# Fitting a minibinder to a HigA antidote protein

An arginine, long and positively charged, sits on a helix of our target, a bacterial addiction module antidote protein of the HigA family. The site around it mixes oily side chains with acidic ones, and a 63-residue helical minibinder is modelled against it.

The target: MRPIAIHPGEILKEEFMVPLSITAYALAKHTGMQQTAIGEIIKGKRGITADTAIRLGLFFDMSAEFWMNVQARYNLDELADAYAKNKKPVVTPYARIAPAAA

The starting binder: MTKEEMIKELDRIEEEYKPKSIMTQIAFRVYKKLIEASPMSDEELTLFFKPAVPNLMDMLARE

Computed backbone of the complex, before any changes:
């Protein structure tokens, strides 16, 4: 399978909402989120903030950390592909400029 | 760890603890999918794997 960055909104829609028959309307109603915000998230236009992660965690009875981990993986994967095609940032590791590490 | 080793470890944990919650079962599936799809090197992805395991263990403990 080809490596790709998987947006958290795809996870929310395809792994939770669709299989559990949860509409964006129902999710908005029970989490207190705007339905438009949920729409943007599932379309990949908007990421998951900590506030959203907490709300989704409470609704689904799972940790907010799950959602933050999914978002973090997406952020890194998205940039990794772009950096492979373009210039990678030039960064000097701390270890190169520090005394011996403990 | 290689991606294959990360997947095997998640499968091993899932088999050992046998999550009862559908949400925890989904979380295992999602973490495996993210590991499989990621364009990151195995070394870089291991840094993601490290927090995934404690997160899953916390979910299992809440069952």
């Amino acid at each position: 399978m080809r490596p790709i960055a998987i947006h958290p909104g795809e996870i929310l829609k395809e792994e939770f909402m669709v299989p559990l028959s949860i509409t964006a309307y129902a999710l908005a109603k029970h989490t207190g989120m705007q339905q438009t915000a949920i729409g943007e998230i599932i379309k990949g236009k908007r990421g998951i903030t900590a506030d959203t992660a907490i709300r989704l965690g409470l609704f689904f009875d799972m940790s907010a950390e799950f959602w933050m981990n999914v978002q973090a993986r997406y952020n890194l994967d998205e940039l990794a592909d772009a950096y492979a095609k373009n210039k990678k940032p030039v960064v000097t590791p701390y270890a190169r400029i520090a005394p011996a590490a403990a | 760890m290689t991606k294959e080793e990360m997947i095997k470890e998640l499968d091993r944990i899932e088999e050992e603890y046998k999550p009862k919650s559908i949400m925890t079962q989904i979380a295992f599936r999602v973490y495996k999918k993210l590991i499989e799809a990621s364009p990151m090197s195995d070394e870089e992805l291991t840094l993601f794997f490290k927090p995934a395991v404690p997160n899953l263990m916390d979910m299992l403990a809440r069952e």

All structures and outcomes here are computed rather than measured, so the effects on binding may be mistaken. Each candidate is built from the best design so far, called the reference, and compared with it.

## 1. M40->E + N55->D

Would the M40->E + N55->D candidate be preferred over the starting design?

Result: Yes, it is predicted to bind better, and it becomes the reference.

In a binder loop, M40 rests against the target's L76 and A80. Glutamate instead forms a salt bridge with the target's R73, although it also sits near the like-charged D77. In binder helix 3, D55 keeps the asparagine's hydrogen bond to target S63 and its contact with F66. The salt bridge is a plausible source of the gain, but this pair alone cannot establish that.

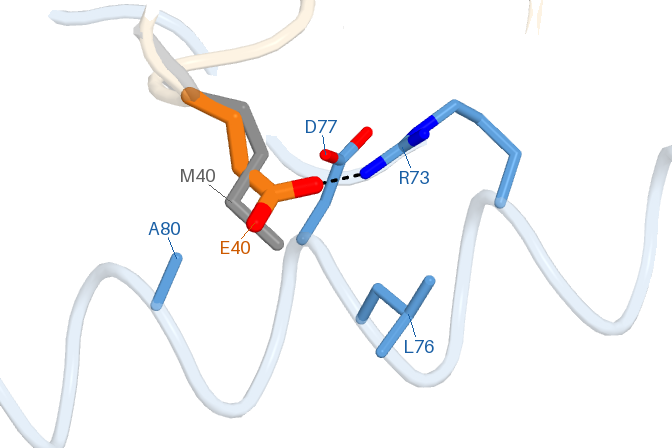
M40->E beside target R73, L76, D77 and A80, with the old side chain in gray, the new one in orange and target residues in blue. Only one of the repeated predictions is pictured each time, with dashes for its possible hydrogen bonds; the text goes by what most predictions agree on, which may be fewer bonds.

## 2. A52->V

Will A52->V let the binder engage the target more strongly?

Result: Yes, more strongly in the prediction. V52 joins the reference.

Neither residue at this helix 3 position touches the target steadily, and binder I26 loses its contact with target E15. The contacts don't explain the gain. Valine may fill space within the binder, but that is a guess.

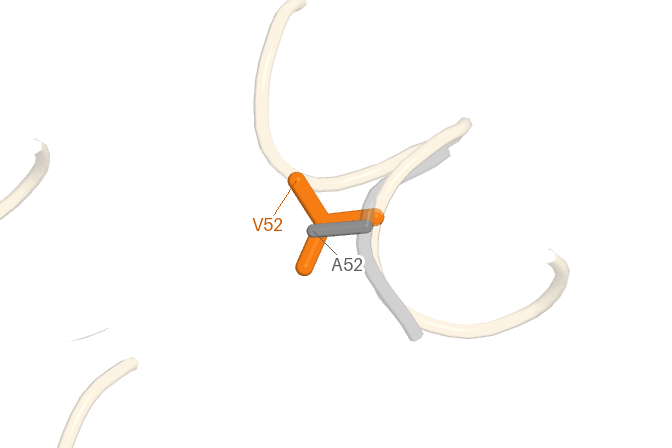
A52->V, with no target residue near enough to be drawn.

## 3. S38->V + E40->Q

Does S38->V + E40->Q give the target a stronger partner than the reference?

Result: No, a far weaker one is predicted.

Valine cannot make the hydrogen bond from the binder's loop residue S38 to target D77, and it leans on target R73 instead. Glutamine has glutamate's shape without its charge, and loses steady contact altogether. Binder M23, P39 and L45 also shed contacts. Removing the loop's polar anchors probably hurts, though the blame cannot be divided.

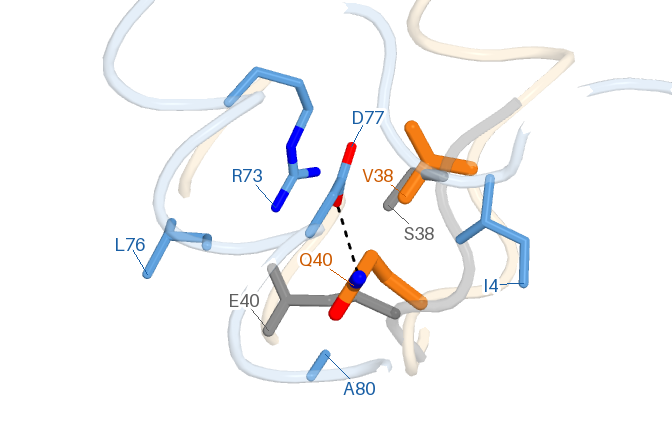
S38->V + E40->Q near target I4, R73, L76, D77 and A80.

## 4. E40->M

Is the E40->M candidate predicted to bind the target more strongly?

Result: No, it appears to bind more weakly.

Restoring methionine trades the salt bridge with target R73 for the original nonpolar contacts with L76 and A80. Since D55 stays in place, this isolates binder position 40. Pairing with the arginine seems to be worth more than covering that oily patch, even with the target's D77 nearby.

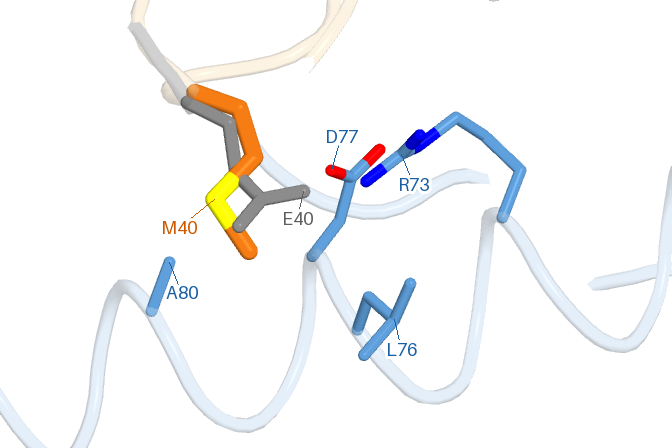
E40->M beside target R73, L76, D77 and A80.

## 5. M23->K + E40->M

Would M23->K + E40->M be preferred over the reference?

Result: No, the reference is expected to bind better.

In binder helix 2, M23 nestles against the target's F16, F60 and M62. Lysine leaves the aromatic rings, stays beside M62, and forms a salt bridge and a backbone hydrogen bond with target D61. Meanwhile, M40 gives up the bridge to target R73. That change is unfavorable alone, so we learn only that lysine does not make up for it.

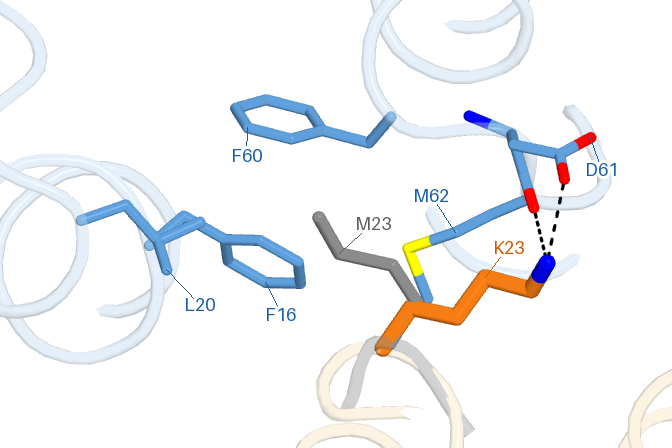
M23->K among target F16, L20, F60, D61 and M62.

## 6. F48->Q + M59->P

Will F48->Q + M59->P tighten the binder's hold?

Result: No, the predicted hold is much weaker.

Both positions lie in binder helix 3. F48 lies against target N69 and R73, whereas glutamine touches R73 and L76. M59 covers target M62 and F66, and proline makes no steady contact. Binder S38 gains a hydrogen bond to target R73, but the lost hydrophobic surface may matter more. Proline, lacking a backbone NH, could also disrupt the helix.

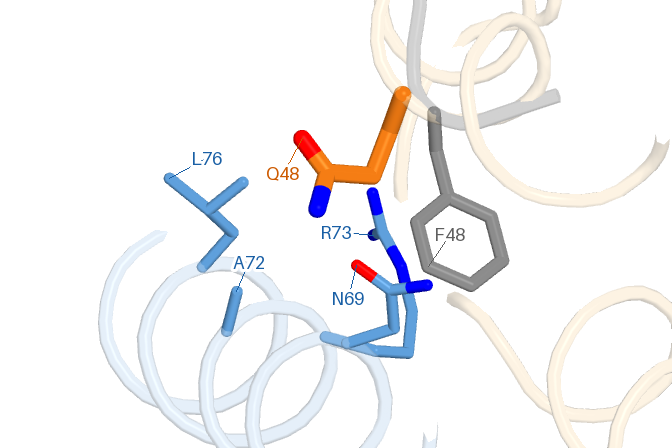
F48->Q near target N69, A72, R73 and L76.

## 7. Q25->K + K33->Y

Does Q25->K + K33->Y make a stronger partner for the target?

Result: No, an equivalent one in the prediction, so the reference stays.

In binder helix 2, position 25 has no steady target contact either way. K33 touches target I6 and forms a salt bridge with E15. Tyrosine drops the bridge and lies against I6 and I11. The added nonpolar contact may offset the lost charge pair.

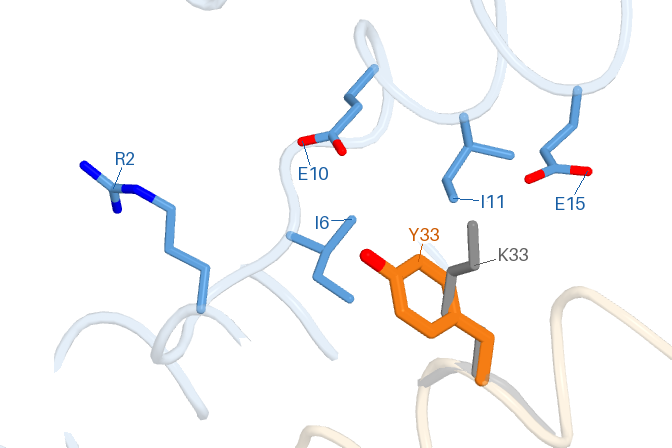
K33->Y near target I6, I11 and E15.

## 8. K32->T + E40->M

Is K32->T + E40->M predicted to strengthen binding?

Result: No, binding appears weaker.

Neither lysine nor threonine at position 32, in binder helix 2, holds a contact with the target. M40 again settles against target L76 and A80 and gives up the bridge to R73. That loss could account for the outcome, leaving threonine's own effect unknown.

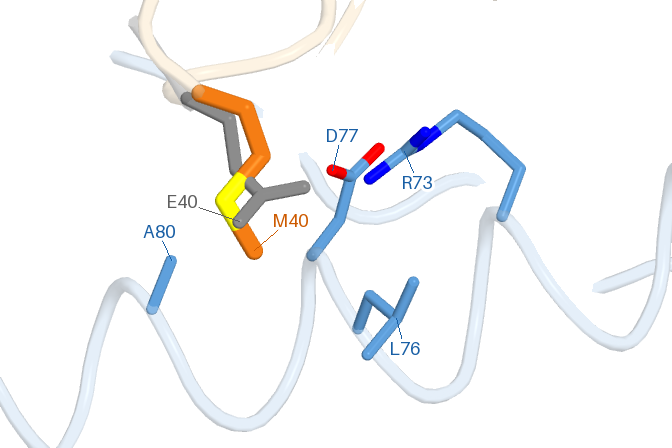
E40->M next to target R73, L76, D77 and A80.

## 9. L45->F

Would the L45->F candidate be preferred for engaging the target?

Result: No, the reference is predicted to bind far better.

Leucine and phenylalanine both reach target R73 from binder helix 3, and binder P39 gains a contact with target P3. These contacts don't account for so large a drop. The broad, rigid ring may fit poorly where leucine fits well.

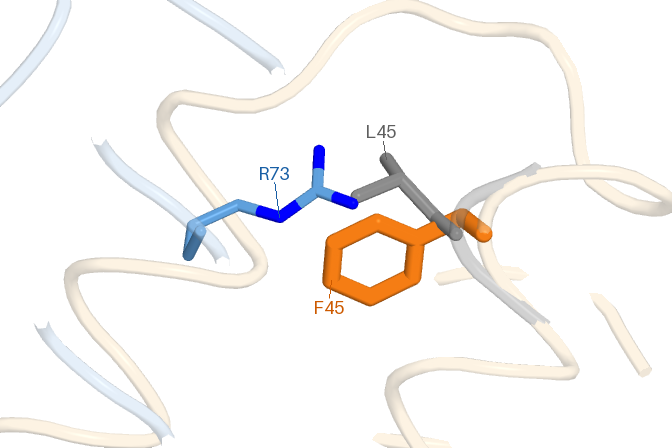
L45->F beside target R73.

## 10. P39->L

Will P39->L let the binder engage more strongly?

Result: No, less strongly according to the prediction.

The binder's loop proline touches target I4 and D77, while leucine contacts R2 and P3, near the start of the target chain. Proline restricts the backbone, so it may help position its binder neighbors S38 and E40, although neither loses a contact here.

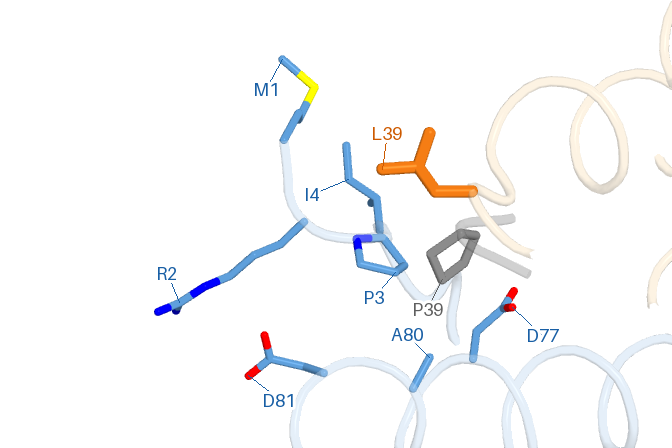
P39->L near target R2, P3, I4 and D77.

## 11. E40->Y

Does E40->Y offer the target a stronger partner?

Result: No, the computed partner is far weaker.

Tyrosine spreads over target L76, D77 and A80 and hydrogen-bonds to the backbone of L76, but the salt bridge with R73 is gone. Elsewhere, binder S38 gains a hydrogen bond to target R73, I26 regains target E15, and M23 loses target M62. As with methionine and glutamine, a neutral side chain seems a poor substitute for the acid.

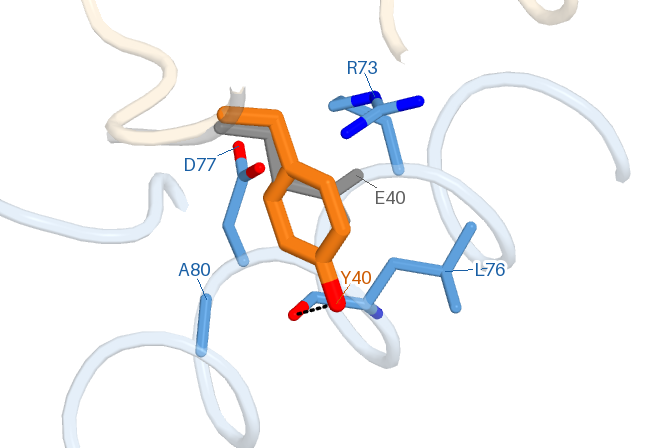
E40->Y beside target R73, L76, D77 and A80.

## 12. A27->I + L45->D

Is A27->I + L45->D predicted to bind more strongly?

Result: No, it appears to bind much more weakly.

In binder helix 2, isoleucine extends alanine's contact with target F66 to M62. Aspartate at 45 forms no salt bridge with target R73 and loses leucine's contact with it. Binder M23, K33 and L34 lose contacts too, while P51 gains one with target N69. Crowding at 27 or a misplaced charge at 45 could be responsible.

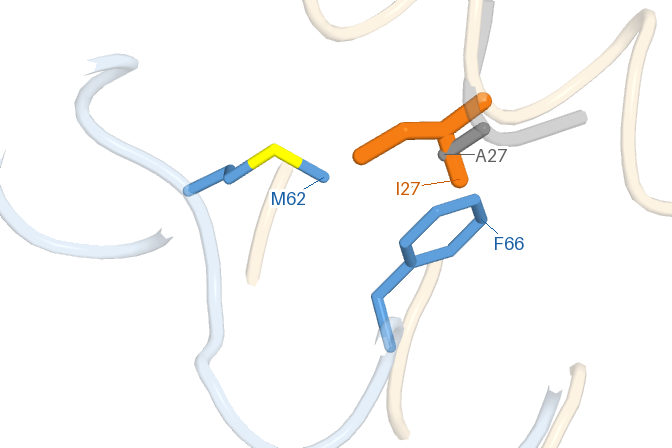
A27->I against target M62 and F66.

## 13. Y31->F

Would Y31->F be preferred over the reference?

Result: No, the reference has the better predicted binding.

This helix 2 change removes only a hydroxyl. The ring still meets target F66 and N69, but the hydrogen bond to N69 disappears, which likely explains the decline. Binder D55 also gains a backbone hydrogen bond with target F66 and comes close to the like-charged E65.

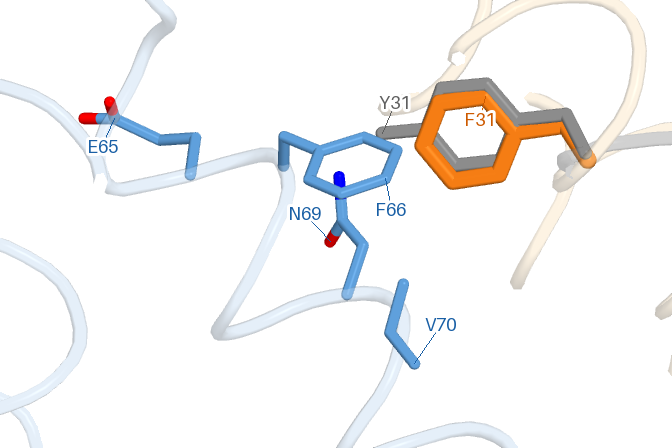
Y31->F near target E65, F66, N69 and V70.

## 14. M23->P + P51->V

Will M23->P + P51->V let the binder engage more strongly?

Result: Yes, stronger binding is predicted, and both changes enter the reference.

Binder P23 keeps only target M62, giving up F16 and F60. Position 51 just grazes target N69 before and after. Binder I26 regains target E15, but L45 loses R73, F48 loses N69, and D55 nears the target's acidic E65.

The contacts offer no clear explanation. Proline may suit the early part of helix 2, or removing one from within helix 3 may steady the fold. Neither change is tested alone.

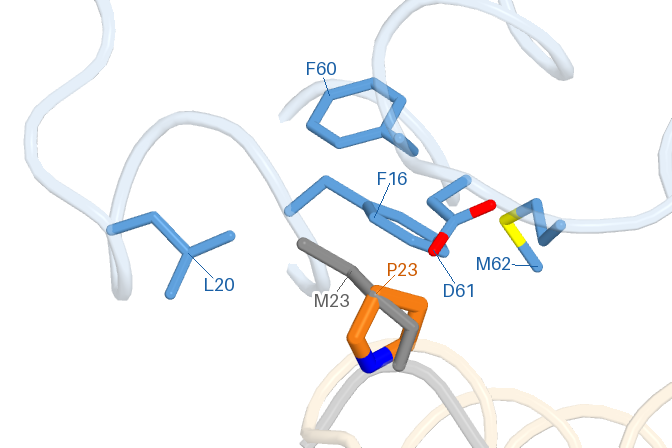
M23->P among target F16, L20, F60, D61 and M62.

## 15. P39->W + E40->Y

Does P39->W + E40->Y give the target a stronger partner?

Result: No, a much weaker one is expected.

In the binder loop, tryptophan exchanges proline's contact with target D77 for one with P3. Tyrosine again swaps the R73 salt bridge for contact with the target's L76, including a backbone hydrogen bond. Tyrosine alone is already very costly in an earlier reference, so tryptophan's share is unclear.

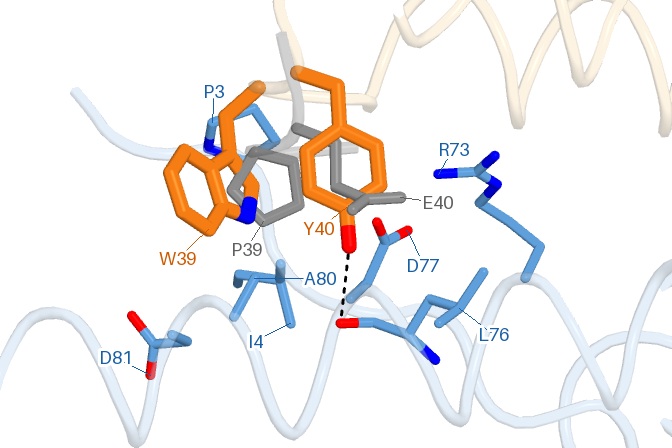
P39->W + E40->Y near target P3, R73, L76, D77 and A80.

## 16. A37->K + R62->K

Is A37->K + R62->K predicted to bind more strongly?

Result: No, it appears comparable, and the reference stands.

At the end of binder helix 2, lysine touches target I6 just as alanine does. In helix 3, K62 loses the arginine's hydrogen bond to the backbone of target M62. That bond may contribute little, unless the two changes cancel.

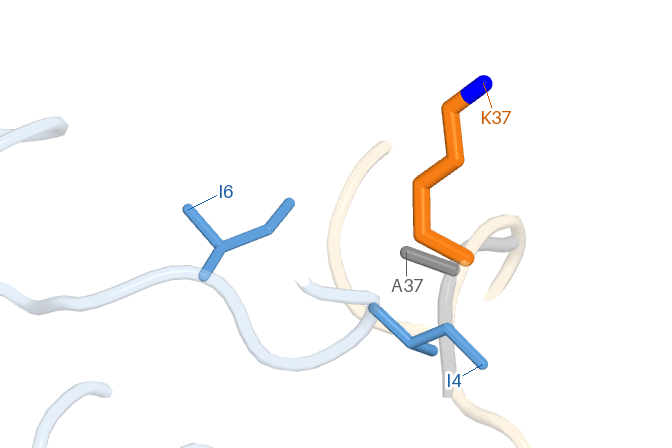
A37->K beside target I4 and I6.

## The best design

Candidate 14 is the best overall, carrying M23->P + M40->E + P51->V + A52->V + N55->D. It is predicted to bind far better than the starting design, with a confidently modelled interface.

Its sequence: MTKEEMIKELDRIEEEYKPKSIPTQIAFRVYKKLIEASPESDEELTLFFKVVVPDLMDMLARE

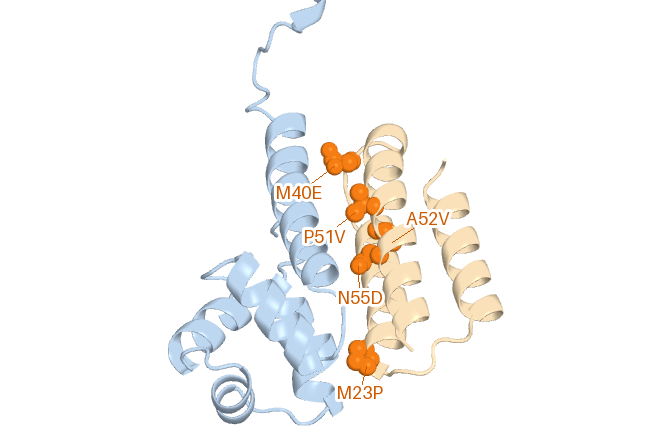
The final complex, with the target in pale blue, the binder in pale orange and side chains that differ from the start as orange spheres.

## What this target wants

The predictions favor an acid at binder position 40, paired with target R73. They also favor proline at 39, leucine at 45, and tyrosine at 31, whose hydroxyl reaches target N69. Serine at 38, hydrogen-bonded to target D77, looks worth keeping, though it is never changed alone.

In the model, binder I26, A27, V30, L34 and M59 supply nonpolar cover for target I6, I11, F16, M62, F66 and V70, while F48 rests on R73. Binder R29 and K33 pair with target E15, and D55 hydrogen-bonds to target S63. These roles rest on contacts or paired changes, and positions 25, 33, 37 and 62 appear tolerant of the swaps tried.

Away from the main contacts, the predictions favor valine at binder position 52, and P23 together with V51. They argue against neutral replacements at 40, bulky residues at 39, phenylalanine at 31 or 45, and, less certainly, aspartate at 45 or proline at 59.